The binder covered a largely hydrophobic surface on its target, an SRPBCC family protein. A helix, neighboring strands and several loops supplied leucine and phenylalanine side chains, with a cluster of positive charges at one edge.

Target sequence: MFKSNFTAQTIVAAPLEEVWEFFQNPKALESLTTFPQVLVISPSKTEEGALITLEIQSGFFSLEWTSRITEVKELSRFVDEGLNIPFPFISWKHEHSFQDFGDFTGIADSVTFSSYLPAFLIKLGLKRMFRDRGIAVKKHFSIK

Starting sequence of the 68-residue minibinder: MKSELEEIIEEVEDFLEKQKKEGGGSEAVEEVKRFLRKLEKNGDYDVEDAVIIILLLLAKVEKEAKEE

Backbone model:
């Protein structure tokens, strides 16, 4: 078992309330995750106790990912923790933090995980995924 | 001196060797092996793209092992 953490930060040209409201709909993940593609199959809002189920699409097969929202602090942060997550993950805790910079909002992602595989492999995959997510979220708020 | 891609290949090969003892001789395992050979042949492959593909393929191996 290998344990580590990964962090990423993105700044978007939109006020805090607008960015926060975008992330309160789990369907936002479909638009922010371009490789691999995901489908949100449990339509619920981001509130404590909510279950979020994703289908991760990979060509001819799919993987299921279920998380629970374990903490919500309005306009500030929320946390999801893995309940049923695919190999190679053993545990997953993802903190989403939002910082008010006036006309801009800072988005911070902090992932604490454990894995059957060495952490460097996981971090390389997370680096790519969060880079793509950062690009996608910036694009979303630049198109109005 | 090992490249980052060579280190990744070694870690995945080590993992697959351990899985042999657990009866994981499936099509998904062969798919992983084919992808690793492609990486060895093409040293210019994007490392982060390769890792995502490897992680997805390894998850497929585990899923197929459970479905037996």
């Amino acid at each position: 078992m290998f344990k580590s953490n990964f962090t990423a930060q993105t700044i978007v040209a939109a006020p805090l309330e607008e960015v926060w409201e975008f992330f309160q709909n789990p369907k936002a993940l479909e638009s922010l995750t371009t490789f691999p593609q995901v489908l949100v199959i449990s339509p619920s809002k981001t509130e404590e106790g909510a279950l979020i189920t994703l289908e991760i699409q990979s060509g001819f097969f799919s993987l299921e990912w279920t998380s629970r929202i374990t903490e919500v602090k309005e306009l500030s942060r929320f946390v999801d923790e893995g309940l049923n997550i695919p190999f190679p993950f053993i545990s997953w805790k993802h903190e989403h933090s939002f910082q008010d910079f006036g006309d801009f909002t800072g988005i911070a992602d902090s992932v604490t995980f454990s894995s059957y595989l060495p952490a460097f492999l996981i971090k390389l995959g997370l680096k790519r995924m969060f880079r793509d997510r950062g690009i996608a979220v910036k694009k979303h708020f630049s198109i109005k | 001196m090992k490249s980052e891609l060579e280190e990744i290949i070694e870690e995945v090969e080590d993992f697959l060797e351990k899985q042999k003892k657990e009866g994981g001789g499936s099509e998904a395992v062969e798919e992983v092996k084919r992808f690793l050979r492609k990486l060895e042949k093409n040293g210019d492959y994007d490392v982060e793209d390769a890792v995502i593909i490897i992680l997805l393929l390894l998850a497929k191996v585990e899923k197929e092992a459970k479905e037996e």

The binder's first helix lay mainly against target L117, P118, F120, L121 and L124. Its third helix ran from the target's basic K127, R128 and R131, past F35 and P36, to F61, L63 and F87. All structures and binding effects described here were computed, and none was tested in the laboratory. Each variant was made from the parent sequence, meaning the best design up to that point, and all mutations were in the binder.

## Variant 1: E7K

E7K was predicted to leave binding about the same. The glutamate had rested against target F120, whereas the lysine only grazed the ring. Tolerance of a charge reversal suggested that this position contributed little.

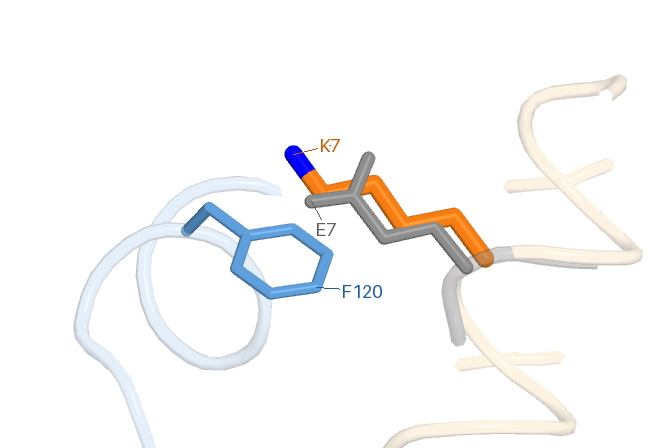
E7K beside target F120, with the old side chain in gray, the new one in orange and the target in blue. Only one of the repeated predictions is pictured each time, with dashes for its possible hydrogen bonds; the text follows the consensus of the predictions, so the two can differ.

## Variant 2: D49A+V51Y

D49A+V51Y was predicted to impair binding severely. Binder D49 had formed a salt bridge with target R128, and V51 had nestled against target L121 and L124. The variant could not be placed reliably on the target. Losing the charge pair or crowding a tyrosine into a valine's space could each have been responsible.

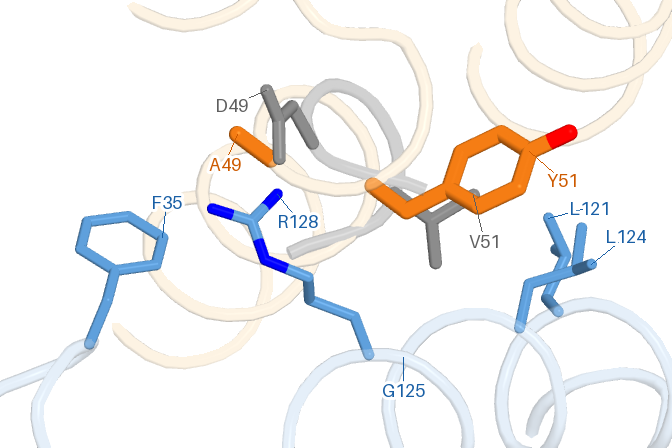
D49A+V51Y with target F35, L121, L124, G125 and R128.

## Variant 3: E48Y+K63T

With E48Y+K63T, predicted binding hardly changed. Binder E48 had formed salt bridges with target K127 and R131; the tyrosine instead lay against L124, K127 and R128 and hydrogen-bonded to K127. K63T removed a hydrogen bond to the backbone of target S62, and binder E4 lost touch with target L124. The new packing may have offset these losses.

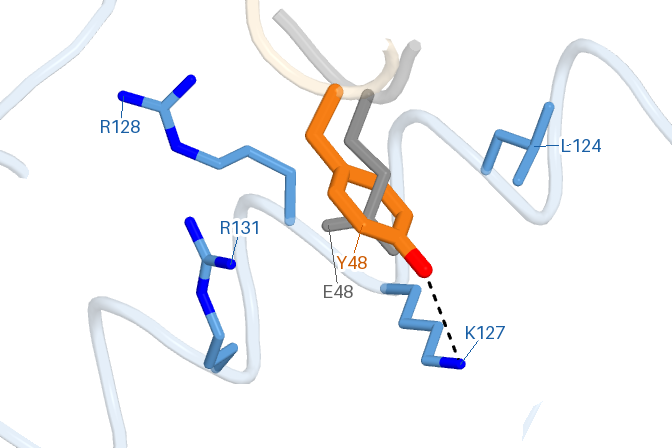
E48Y among target L124, K127, R128 and R131.

## Variant 4: L58A

L58A was predicted to impair binding greatly. The leucine had packed against target F87, and the alanine variant gave no trustworthy model of the complex. A methyl group fills far less space than a leucine side chain, so the mutation may have left a gap at the interface or loosened the binder's own packing.

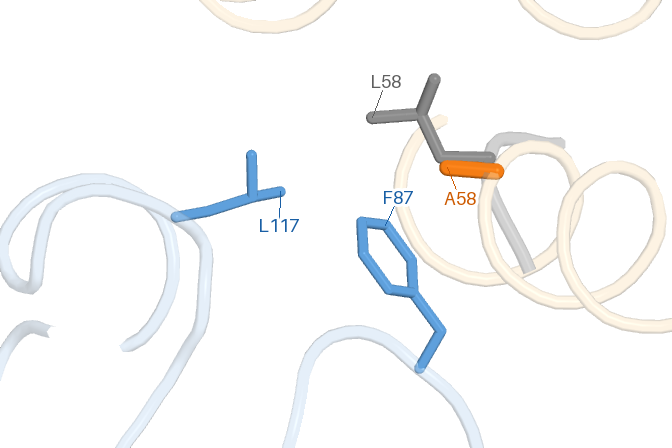
L58A near target F87 and L117.

## Variant 5: E7Q+E62S

No appreciable change in binding was predicted for E7Q+E62S. Binder Q7 still met target F120, and binder S62 still met target F87, as the glutamates had. Neither negative charge appeared necessary beside these aromatic rings.

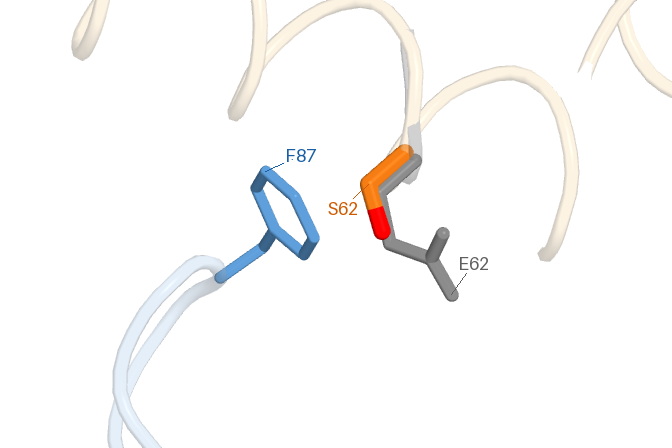
E62S next to target F87.

## Variant 6: L55V

L55V had essentially no effect on predicted binding. The leucine had only brushed target P88, L117, L121 and I122, while the valine settled against P88. Binder L58 gained contact with target L117, and binder A59 with target F87, but binder I8 and I52 lost target L124 and M129, respectively. Packing seemed to be redistributed without net benefit.

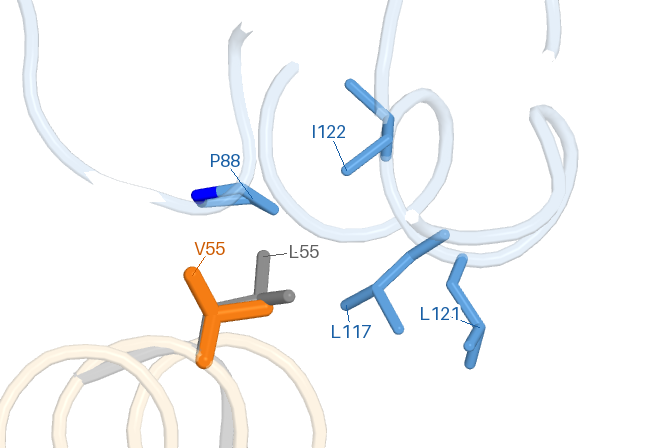
L55V with target P88, L117, L121 and I122.

## Variant 7: I52V

I52V was predicted to improve binding and became part of the parent sequence. The isoleucine had contacted target F35, G125, R128 and M129, and the valine kept all but M129. Valine is also branched at the beta carbon but is one carbon smaller. It may have fitted better over target G125, where the lack of a side chain allows a close approach, although the contacts alone did not explain the gain.

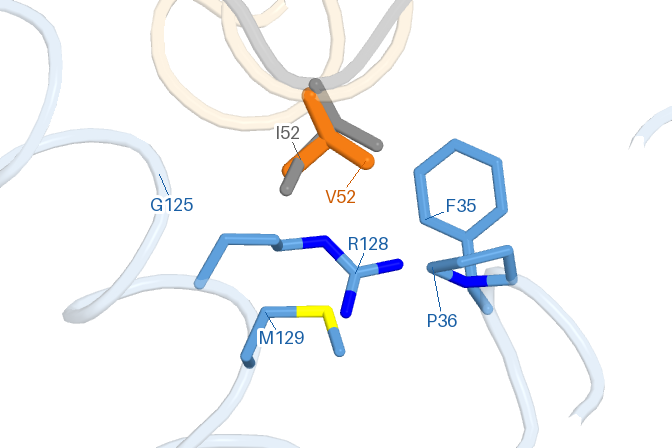
I52V facing target F35, P36, G125, R128 and M129.

## Variant 8: L56S

Made on the new parent sequence, L56S was predicted to impair binding. The leucine's packing against target P36 gave way to a hydrogen bond from the serine to target S58. A hydroxyl must give up bonds to water to make such a bond, so the exchange probably did not repay the lost nonpolar contact.

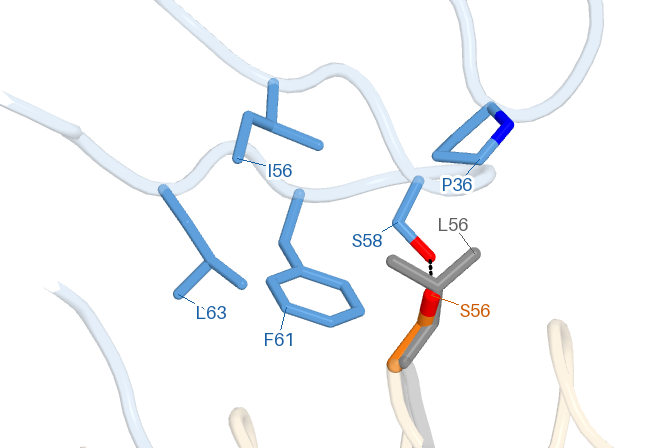
L56S among target P36, I56, S58, F61 and L63.

## Variant 9: D49N+E62Y

D49N+E62Y left predicted binding much as it was. Binder D49 had paired with target R128 and R131 in the parent sequence. The asparagine lost those salt bridges but stayed against R128 and hydrogen-bonded to it, while binder D46 formed a new salt bridge to the same arginine, possibly compensating. Binder Y62 met target F87, as the glutamate had.

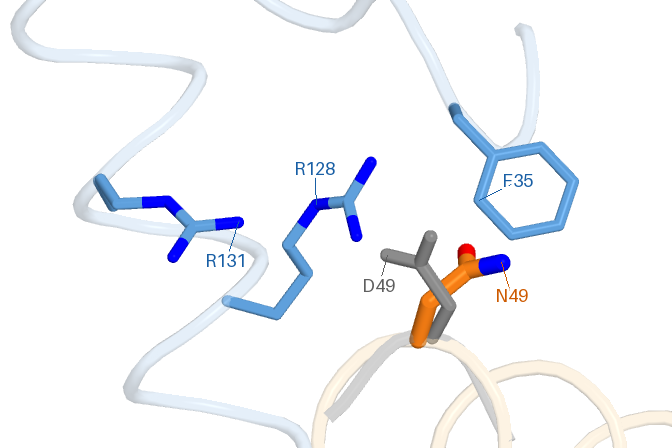
D49N with target F35, R128 and R131.

## Variant 10: F15M

For F15M, binding was predicted to stay roughly level. The phenylalanine had spanned target F87 and L117, whereas the methionine held only L117. Binder I8 also lost target L124, and binder E11 lost target F120. A long, flexible nonpolar side chain was apparently an adequate substitute for the ring.

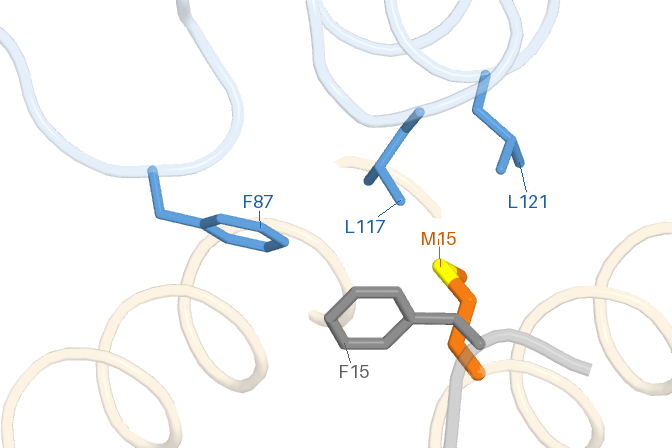
F15M beside target F87, L117 and L121.

## Variant 11: A59W

A59W was predicted to impair binding. The alanine had touched target L63, and the tryptophan reached F61, P86 and F87 as well. However, binder L58 came away from target F87, and binder K63 lost its hydrogen bond to the backbone of target S62. The bulky indole seemed to make its contacts at the expense of its neighbors.

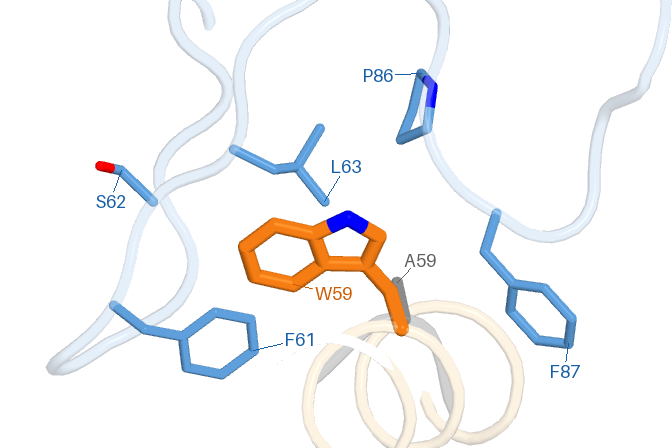
A59W amid target F61, S62, L63, P86 and F87.

## Variant 12: E62V

E62V was predicted to improve binding, and it joined I52V in the parent sequence. Valine kept the glutamate's contact with target F87, and binder A59 now reached that ring too. A compact nonpolar group plausibly suited the aromatic surface. Charge removal alone seemed insufficient, since serine and tyrosine had brought no gain, although each had come with another mutation.

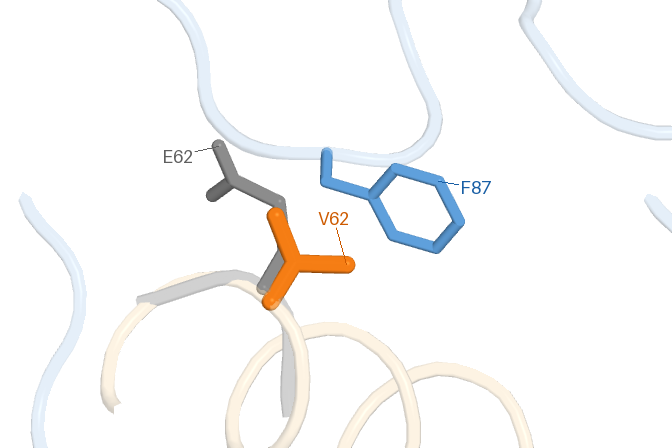
E62V against target F87.

## Variant 13: F15V

Binding was predicted to be impaired by F15V. Valine scarcely reached target F87 and L117, both of which the phenylalanine had covered, and binder A59 lost its contact with F87. Together with the tolerated methionine, this suggested that binder position 15 needed reach more than aromaticity.

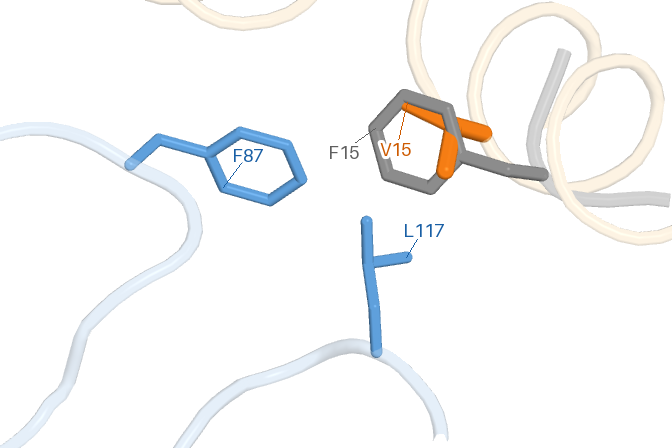
F15V near target F87 and L117.

## Variant 14: K60S

K60S was predicted to impair binding. Serine kept the lysine's contact with target F61 and added a hydrogen bond to target S58. Elsewhere, binder A28, E31 and L55 gained contacts with target F61, F60 and I122, respectively. Binder I8 and F15 lost target L124 and L117, and binder D49 lost its salt bridge to target R131. Such scattered changes suggested that the binder had shifted into a less favorable position.

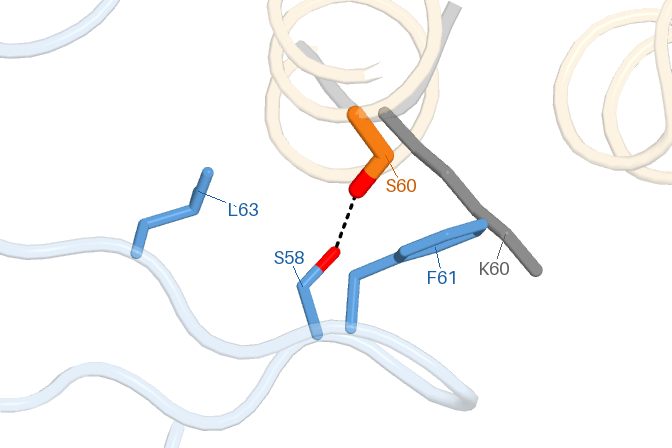
K60S with target S58, F61 and L63.

## Variant 15: V62L

V62L was predicted to impair binding sharply. The valine had sat against target F87, but with leucine no dependable bound arrangement emerged, so contacts could not explain the result. Size alone was an unlikely cause, because tyrosine had been tolerated here alongside D49N. Leucine's different branching may have mattered.

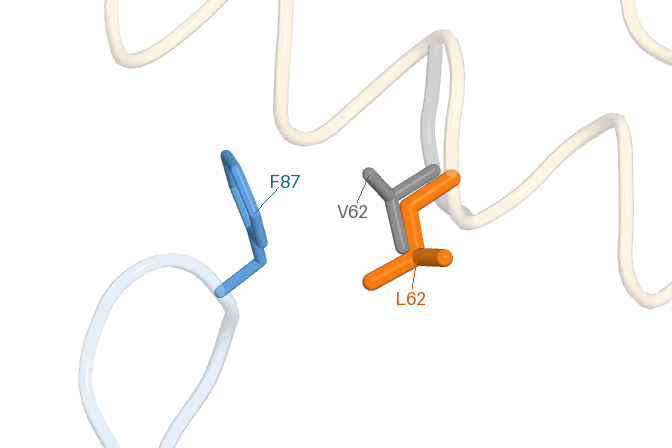
V62L beside target F87.

## Variant 16: E4L+I8V

E4L+I8V was predicted to improve binding, and both mutations were kept. Binder E4 had touched target L124, and the leucine covered both F120 and L124. Binder I8 had met target L121 and L124, while the valine retained only L121. Binder A59 also lost target F87. Broader nonpolar coverage by L4 was a plausible source of the gain, but neither mutation was tried alone.

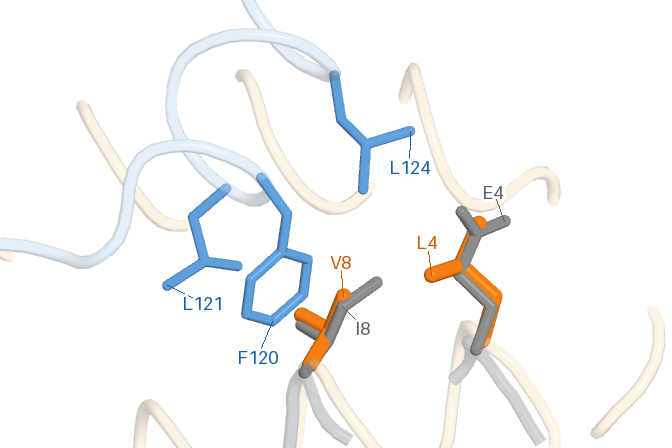
E4L+I8V along target F120, L121 and L124.

## The resulting design

The best design carried E4L+I8V+I52V+E62V. Together these mutations were predicted to improve binding greatly over the starting sequence, and the interface was modeled with confidence.

Final sequence: MKSLLEEVIEEVEDFLEKQKKEGGGSEAVEEVKRFLRKLEKNGDYDVEDAVVIILLLLAKVVKEAKEE

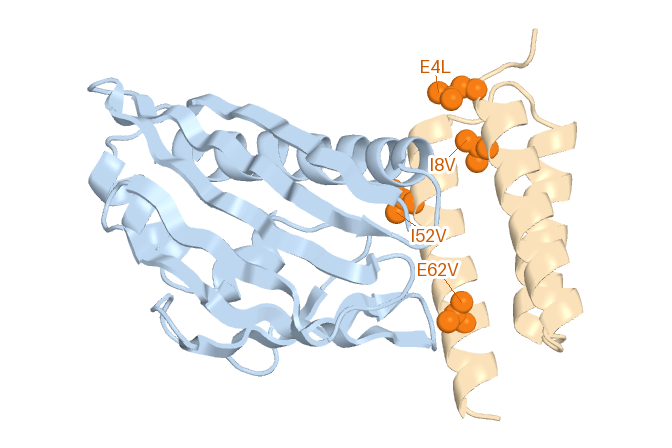
The whole final complex, with the target in pale blue, the binder in pale orange and the side chains of E4L+I8V+I52V+E62V as orange spheres.

## What the target asked of a binder

The predictions favored nonpolar side chains matched in size and shape to each site. Around target F87 and L117, that meant leucine at binder position 58, valine at 62 and a long side chain, phenylalanine or methionine, at 15. Along the target helix, they favored valine at binder position 52 and the pairing of L4 with V8. Near target P36, F61 and L63, they favored keeping binder L56, a small A59 and the long K60.

At the target's basic edge, the best design kept salt bridges from binder E48 and D49, though neutral hydrogen-bonding residues were tolerated there in combined variants. Binder position 7 accepted negative, neutral and positive side chains.

The predictions disfavored shortening binder F15 to valine or L58 to alanine, placing tryptophan at 59 or leucine at 62, and combining D49A with V51Y. They also disfavored serine at binder position 56 or 60, even though each gained a hydrogen bond to the target.